# Substitutions in an Antibody Fv Against Bacterial Acylphosphatase

Target, a bacterial acylphosphatase: MHDHFPAETQHIARRAWRVRGRVQGVGFRAFVQRHGRALGLVGWAQNLPDGSVEVVAEGAPETLALLRDYLQQGPRWAVVTAVEEIPPPADLGHARHDFVIR

Starting Fv, with heavy (HC) and light (LC) chains each numbered sequentially: VH: EVQLVQSGAEVKKPGESLKISCKGSGYNFLLTYMGWVRQMPGKGLEWMGDIEPFLLDTTYSEKFKVQVTISADKSISTAYLQWSSLKASDTAMYYCARLKKSVRGGEQVVDDYWGQGTLVTVSS VL: DIVMTQTPLSLSVTPGQPASISCRSSQSLLASNGNNLVHWYLQKPGQSPQLLIYKASNRASGVPDRFSGSGSGTDFTLKISRVEAEDVGVYYCSQVTQTPITFGQGTKVEIK

Predicted structure:
């Protein structure tokens, strides 16, 4: 059970995505962090060994939807070819209070 | 239907300030850049700069960087171009244009919708 | 800054005849993914510019198939297979590989 996931009074969700394309080495993780923080989300952006970026975010469902839209665009010089939703982790660990780059 | 509606024509004197606007509708204003393009009378197109309206990040052409300020008010889906002190050489048509990344390319922006233009005339 | 050079700067065309406009850049516009980051616009008299061709060869929505774009690297061409009265205006190429975004000088197309 996630510590910051109350059921009735605040609708908080956790979602995760794998972003494919030319998305490493183009400022993508910083772009995600900046947008995530501005949206009031917590979580992380992390480079994966296959060249994709993993994004995990937690917060209001409507702001999660906006973050997904930003992931499809990416920063000016990124090339995003896919944004695939994946199962989120059970625990945010050190990311539960901020949006971090891992 | 995507629309970019600009504020009306302006007749100003040198030294006066001016702020012109471009209101976007029919799309999510926060997901795209808004650019400004100058066209001096009888001349071609010059990109002045753009803004990412959610984070308010601006990029300027060096030619215009100290001449104008680009801003946005996301609560009303409006971008602005502003001069603190107009010069006669600022007489021109000013266009806003939506700068959208191609879904396939992702690495470039395309000016796919343009405002109707705002004519600014600066004379004594 | 990337300089975009258009030729010719003006063109007078008999209706129904082809037209061709060249755009040359001071450095390659070919991105690593194979896309040429050149767009073409038409500004009809008294109107805002409108997108015709993006990424060198892709027609924008609603653009007739008599318009085509080609080229790679530094040399790009816009062709109109049969010029019509509604095609009158100034044609611009632009590059979007880097800021500042830059345009060619424009090619004025008139009906003769």
């Amino acid at each position: 059970m996630h510590d910051h996931f109350p059921a009735e009074t605040q609708h908080i969700a956790r979602r995760a995505w794998r972003v494919r394309g030319r998305v490493q080495g183009v400022g993508f993780r910083a772009f995600v962090q900046r947008h995530g923080r501005a949206l009031g989300l917590v979580g992380w952006a992390q480079n994966l060994p296959d060249g994709s970026v993993e994004v995990v975010a937690e917060g209001a469902p409507e702001t999660l939807a906006l973050l997904r839209d930003y992931l499809q665009q990416g920063p000016r010089w990124a090339v995003v070819t896919a944004v695939e939703e994946i199962p989120p982790p059970a625990d945010l660990g050190h990311a539960r209070h901020d949006f971090v780059i891992r | 239907e995507v629309q970019l509606v600009q504020s009306g024509a302006e007749v100003k004197k040198p030294g006066e300030s001016l702020k012109i606007s471009c209101k976007g509708s029919g799309y999510n204003f926060l997901l795209t850049y808004m650019g400004w393009v100058r066209q001096m009378p009888g001349k071609g197109l010059e990109w002045m700069g753009d803004i990412e309206p959610f984070l308010l990040d601006t990029t300027y052409s060096e030619k215009f960087k100290v001449q104008v300020t680009i801003s946005a008010d996301k609560s009303i889906s409006t971008a602005y171009l502003q001069w603190s002190s107009l010069k006669a050489s600022d007489t021109a048509m000013y266009y806003c244009a939506r700068l959208k990344k191609s879904v396939r390319g992702g690495e470039q922006v395309v000016d796919d919708y343009w405002g109707q233009g705002t004519l600014v005339t600066v004379s004594s | 800054d990337i300089v975009m050079t258009q030729t010719p700067l003006s063109l007078s065309v008999t209706p129904g005849q082809p037209a061709s406009i060249s755009c040359r850049s001071s450095q390659s516009l070919l991105a690593s993914n194979g896309n040429n980051l050149v767009h073409w616009y038409l500004q009809k008299p008294g109107q805002s510019p409108q997108l015709l061709i993006y990424k060198a060869s892709n027609r924008a929505s609603g653009v007739p198939d008599r318009f085509s774009g080609s080229g790679s690297g530094t040399d790009f061409t816009l062709k109109i297979s049969r010029v019509e009265a509604e095609d009158v205006g100034v044609y611009y190429c632009s590059q979007v590989t880097q800021t500042p975004i830059t345009f060619g000088q424009g090619t004025k197309v008139e009906i003769k």

All structures and binding outcomes here are computed predictions, not measurements.

## HC L55Q

HC L55, in CDR-H2, rests against target helix residues R34 and H35. L55Q is predicted to be strongly affinity-reducing. The variant has no reliable pose, perhaps because a polar amide replaces leucine's nonpolar surface. The starting Fv remains the working design.

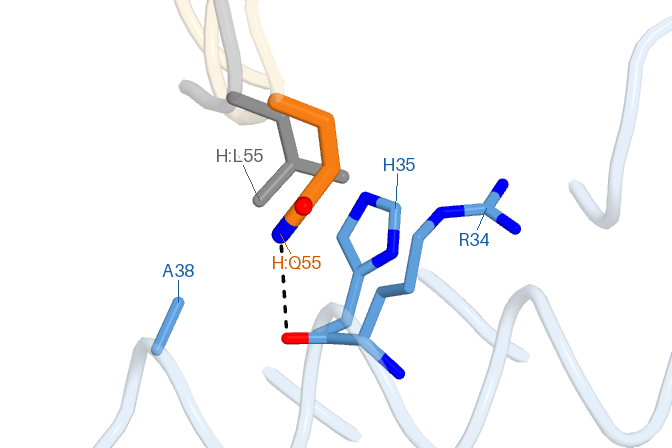
HC L55Q beside target R34, H35 and A38, with the old side chain gray, the new orange and target residues blue. Each close-up shows one of several predicted models, with close polar atoms joined by dashes; the description keeps to bonds found in a majority of the models.

## HC F54W

Neighboring HC F54 nestles among target H35, A38, L39 and Y70. Under F54W, predicted affinity falls sharply. No dependable pose emerges; the larger indole may not fit between these helical residues.

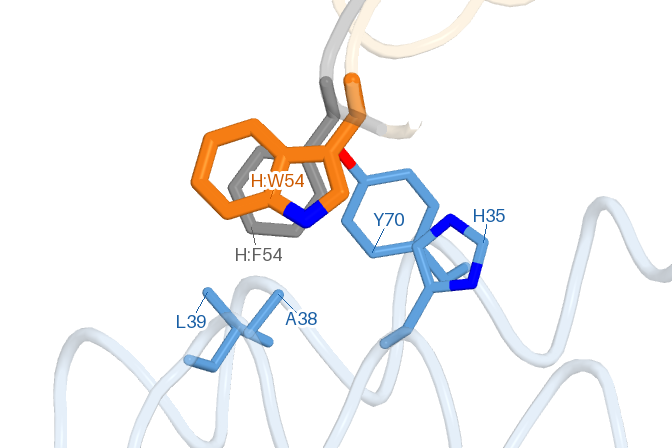
HC F54W with target H35, A38, L39 and Y70.

## HC F54V

HC F54V puts a small, branched side chain at the same site. This sequence is expected to bind far more loosely. Its placement is uncertain, but valine probably cannot span the surface that phenylalanine covers.

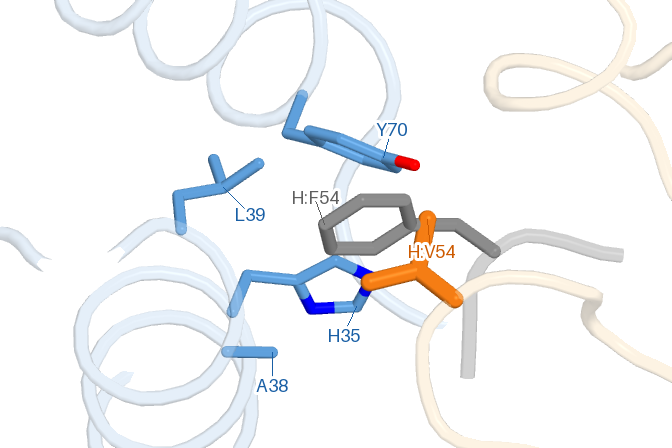
HC F54V with target H35, A38, L39 and Y70.

## HC E107M

HC E107, in CDR-H3, lies against target strand residue V79. With E107M applied, predicted binding is reduced. The pose is unresolved, so contacts cannot explain why methionine fares poorly near a nonpolar partner.

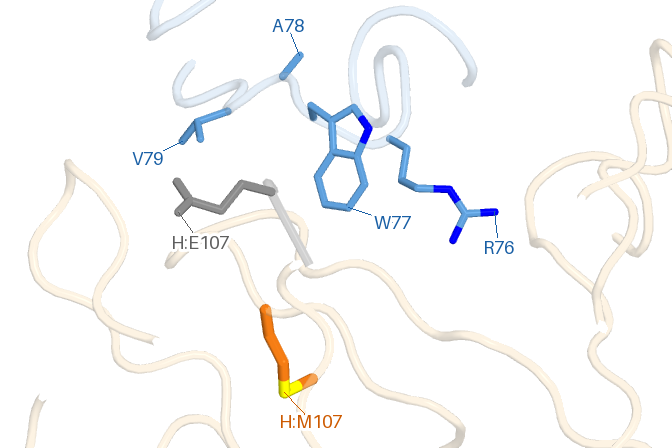
HC E107M, overlaid on the earlier pose, with target R76, W77, A78 and V79.

## HC F54I/T59P/E107D

This variant changes HC F54 and E107 together with T59, which grazes target R76. For this binder, F54I/T59P/E107D greatly hinders modelled binding. No trustworthy pose results. Loss of the aromatic ring is a plausible cause, though proline could also distort CDR-H2.

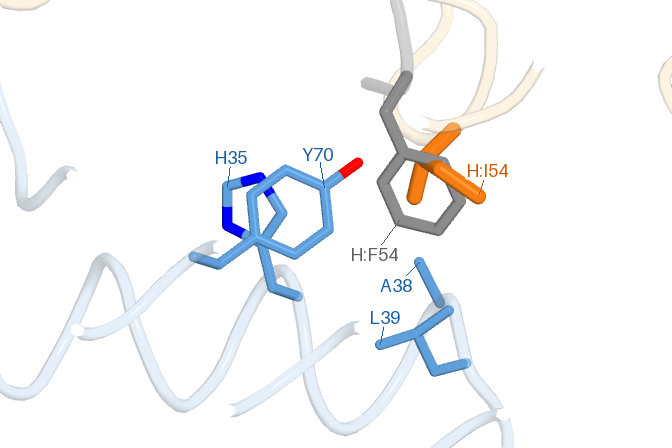
HC F54I with target H35, A38, L39 and Y70.

## LC S32D

LC S32, in CDR-L1, hydrogen-bonds to target R22. S32D is predicted to be affinity-enhancing. Aspartate only brushes R22, so the gain may reflect longer-range charge attraction. This variant becomes the working design.

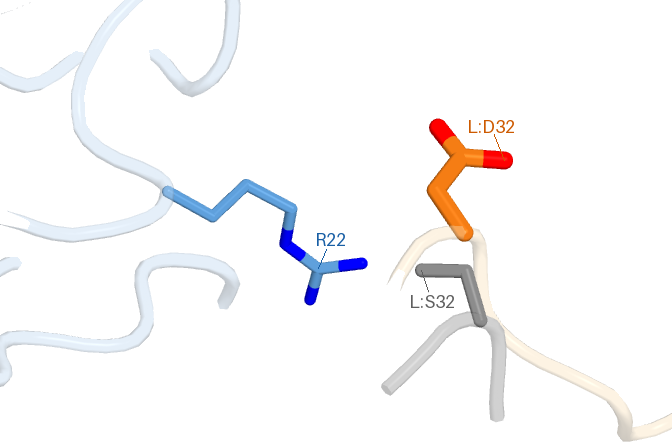
LC S32D beside target R22.

## HC L31R

HC L31, in CDR-H1, leans on target D69 and Y70. Under L31R, computed affinity drops steeply. No reliable pose is found; any attraction to D69 apparently fails to replace leucine's packing.

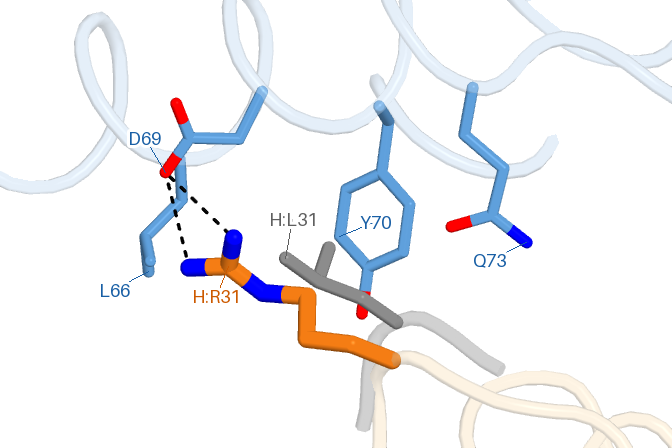
HC L31R with target L66, D69, Y70 and Q73.

## HC F54N/R104S and LC V96A

HC F54 changes alongside two peripheral residues: HC R104, near target Q72 and V80, and LC V96, near target W77. The resulting sequence is expected to bind more loosely.

HC N54 hydrogen-bonds to target H35 and retains Y70 but gives up A38 and L39, while HC E52 loses its H35 bond. HC S104 stays peripheral, and LC A96 makes no lasting contact. Reduced helix coverage may contribute, although no substitution is isolated.

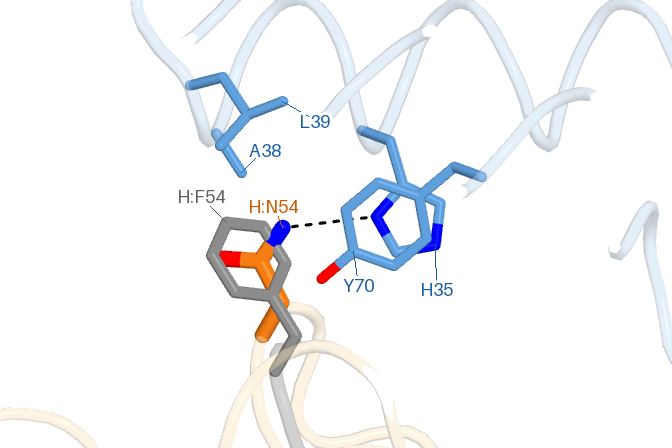
HC F54N with target H35, A38, L39 and Y70.

## HC L55K/D57N/E107Y

HC L55 and D57 both engage target R34, through packing and a salt bridge respectively; HC E107 meets target V79. With L55K/D57N/E107Y applied, predicted binding is greatly reduced. The pose is uncertain, but removing an acid and adding a base beside R34 probably creates repulsion.

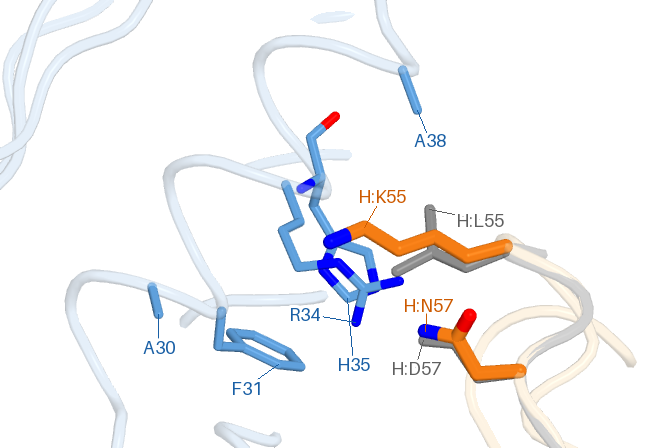
HC L55K/D57N, overlaid on the earlier pose, with target A30, F31, R34, H35 and A38.

## HC E107H and LC V96Y/I101D

HC E107 rests on target V79, while LC V96 and I101, in CDR-L3, skim target W77 and R76 respectively. For this binder, the combination helps modelled binding.

The pose shifts, and LC D101 forms a salt bridge with target R76. HC Y33 gains hydrogen bonds to the target loop's backbone, and HC W47 meets target W77. HC H107 touches the target only lightly and LC Y96 has no persistent contact, making the bridge a likely but unproven contributor. All three substitutions enter the working design.

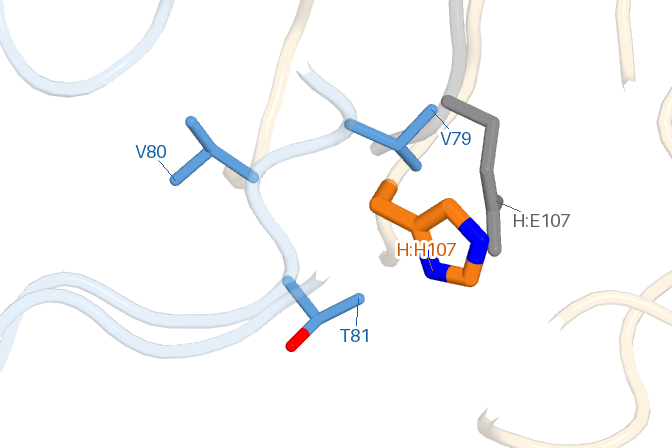
HC E107H with target V79, V80 and T81, the old binder overlaid on the new pose.

## HC L55F

HC L55F places an aromatic ring where leucine meets target R34 and H35. It is predicted to be strongly affinity-reducing. No dependable pose forms, suggesting that shape matters here as well as hydrophobicity.

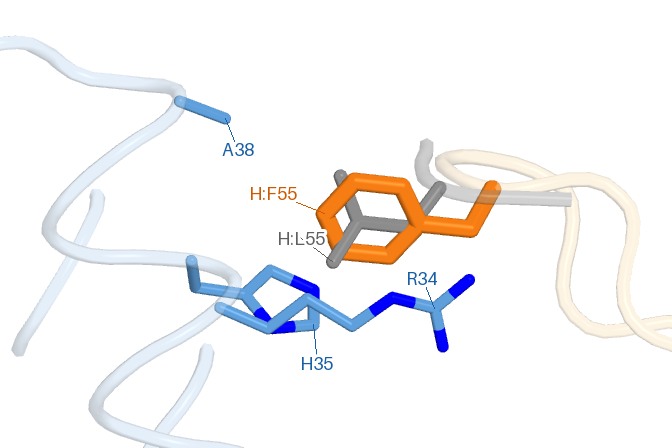
HC L55F with target R34, H35 and A38.

## HC E52W/T59Q and LC D101Q

HC E52 hydrogen-bonds to target H35, HC T59 lies against target R76 and W77, and LC D101 pairs with R76. Under these substitutions, predicted affinity moves downward.

In a shifted pose, HC W52 keeps the H35 bond and adds packing against target Y70 and Q73. However, HC Q59 only grazes R76 and LC Q101 disengages. Losing the salt bridge may outweigh the gains, which include a hydrogen bond from LC Y96 to R76.

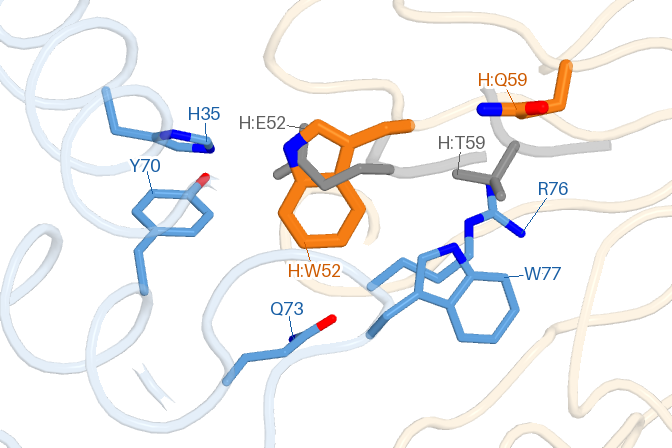
HC E52W/T59Q with target H35, Y70, Q73, R76 and W77.

## HC K101Q/H107I and LC D101E

HC K101 hydrogen-bonds to the target backbone at Q73, P75, R76 and A78. HC H107 skims target V79 to T81, and LC D101 bridges to R76. The substituted sequence is expected to bind far more loosely.

HC Q101 loses the backbone bonds, and neither HC I107 nor LC E101 holds a contact. Lysine's ammonium group probably suits the loop's carbonyls, while glutamate's disengagement suggests that charge alone is insufficient at LC 101.

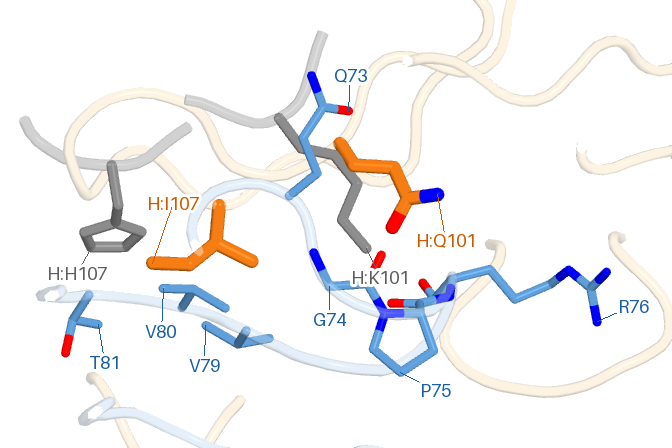
HC K101Q/H107I with target Q73 to R76 and V79 to T81.

## HC T32S and LC T97Q/D101M

HC T32 brushes target Q73, the LC T97 backbone hydrogen-bonds to target R22, and LC D101 pairs with target R76. With all three replaced, computed binding is greatly reduced.

HC S32 behaves much as before, but LC Q97 loses the R22 bond and LC M101 cannot form the salt bridge. HC Y33 and W47 also lose loop contacts. The light-chain changes therefore seem the likelier cause.

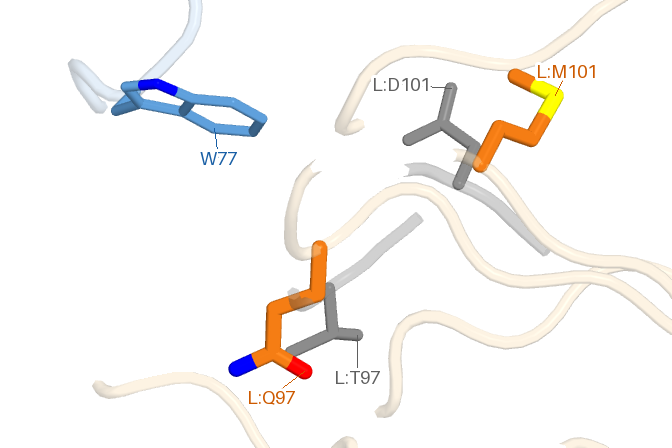
LC T97Q/D101M with target W77, the old binder overlaid on the new pose.

## HC L55R

HC L55R brings a positive charge to leucine's place against target R34 and H35. For this binder, it severely hinders predicted binding. The pose is unresolved. Repulsion from R34 may compound a loss of fit common to all the replacements tried here.

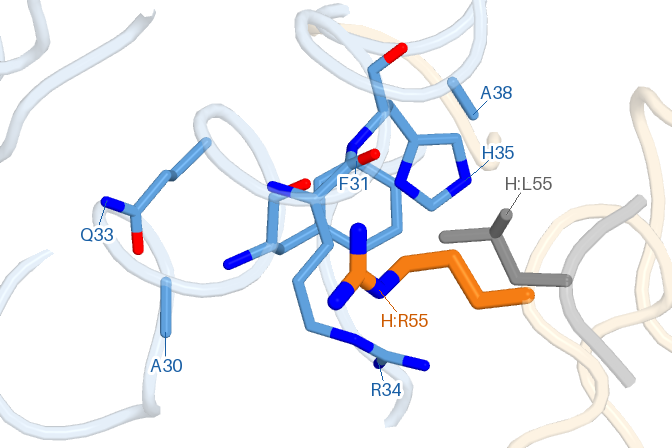
HC L55R, overlaid on the earlier pose, with target A30, F31, Q33, R34, H35 and A38.

## LC T97F

LC T97, in CDR-L3, holds target R22 through a backbone hydrogen bond. T97F is predicted to be affinity-enhancing. Phenylalanine keeps that bond and adds packing against R22, plausibly a cation–π interaction. Elsewhere, HC Y33 trades its bonds to the target backbone for contact with P75, and the HC V103 backbone bonds to target Q72. The substitution joins the working design.

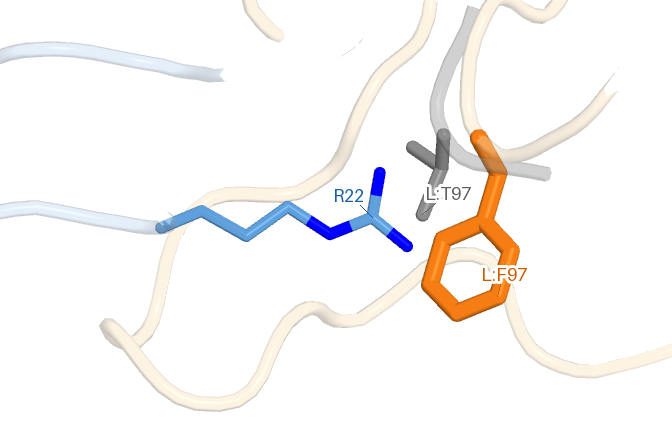
LC T97F with target R22, the old binder overlaid on the new pose.

## HC H107Q and LC D32Y/D101W

HC H107 now pairs backbone to backbone with target T81. LC D32 grazes target R22, and LC D101 bonds to target R76 and W77. Under these substitutions, predicted affinity falls sharply.

HC Q107 settles against target V79 and LC Y32 against target G21 and R22, but LC W101 scarcely reaches R76. Although HC D57 gains a salt bridge to R76, it apparently cannot compensate for the lost light-chain acids.

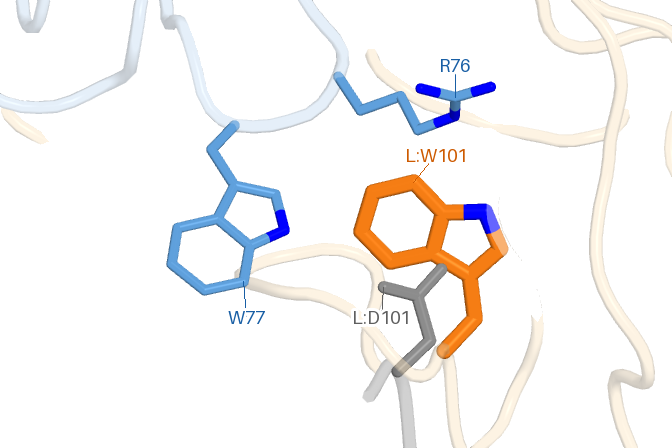
LC D101W with target R76 and W77.

## HC E52L and LC Y96G/F97D

HC E52 hydrogen-bonds to target H35, LC Y96 lightly touches target R22, R76, W77 and V79, and LC F97 covers R22. The sequence with all three substituted is expected to bind more loosely.

HC L52 exchanges the H35 bond for packing against target F31 and Y70, and LC G96 stays peripheral. LC D97 keeps the backbone bond and forms a salt bridge with R22. The lost H35 bond, the missing ring or glycine's flexibility could each contribute. The working design stands.

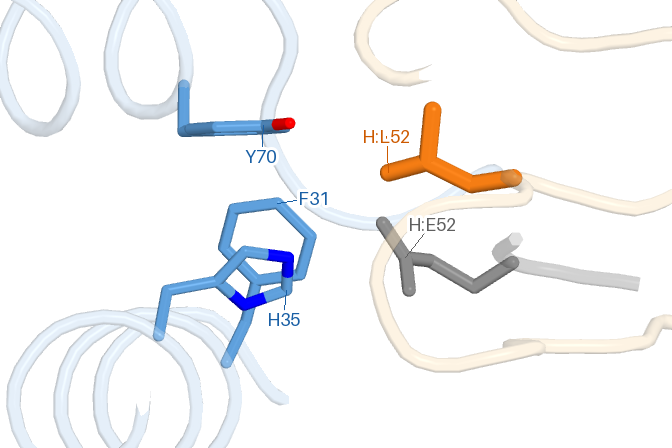
HC E52L with target F31, H35 and Y70.

## HC E107H and LC S32D/V96Y/T97F/I101D

The best design carries these substitutions and is predicted to bind far better than the starting Fv.

Its sequence: VH: EVQLVQSGAEVKKPGESLKISCKGSGYNFLLTYMGWVRQMPGKGLEWMGDIEPFLLDTTYSEKFKVQVTISADKSISTAYLQWSSLKASDTAMYYCARLKKSVRGGHQVVDDYWGQGTLVTVSS VL: DIVMTQTPLSLSVTPGQPASISCRSSQSLLADNGNNLVHWYLQKPGQSPQLLIYKASNRASGVPDRFSGSGSGTDFTLKISRVEAEDVGVYYCSQYFQTPDTFGQGTKVEIK

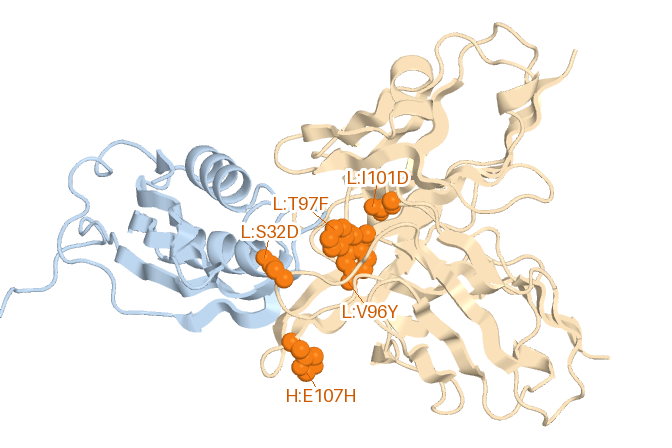
The final complex, with the target pale blue, the binder pale orange and side chains that differ from the start as orange spheres.

## What the target asks of a binder

Against the target helices, the predictions favor closely fitted nonpolar side chains: leucine at HC 31 and 55, and phenylalanine at HC 54. Beside them, HC E52 and D57 supply polar partners for target H35 and R34.

At the target loop, they favor aspartate at LC 101, which joins HC D50 in pairing with target R76, and lysine at HC 101 facing the backbone. Both preferences are inferred from combined substitutions. Around target R22, individual substitutions support phenylalanine at LC 97 and aspartate at LC 32. HC H107 and LC Y96 are retained without separate evidence of benefit.

The predictions disfavor resizing HC F54, making HC 55 polar or aromatic, placing positive charge at HC 31 or 55, and replacing LC D101, even with glutamate.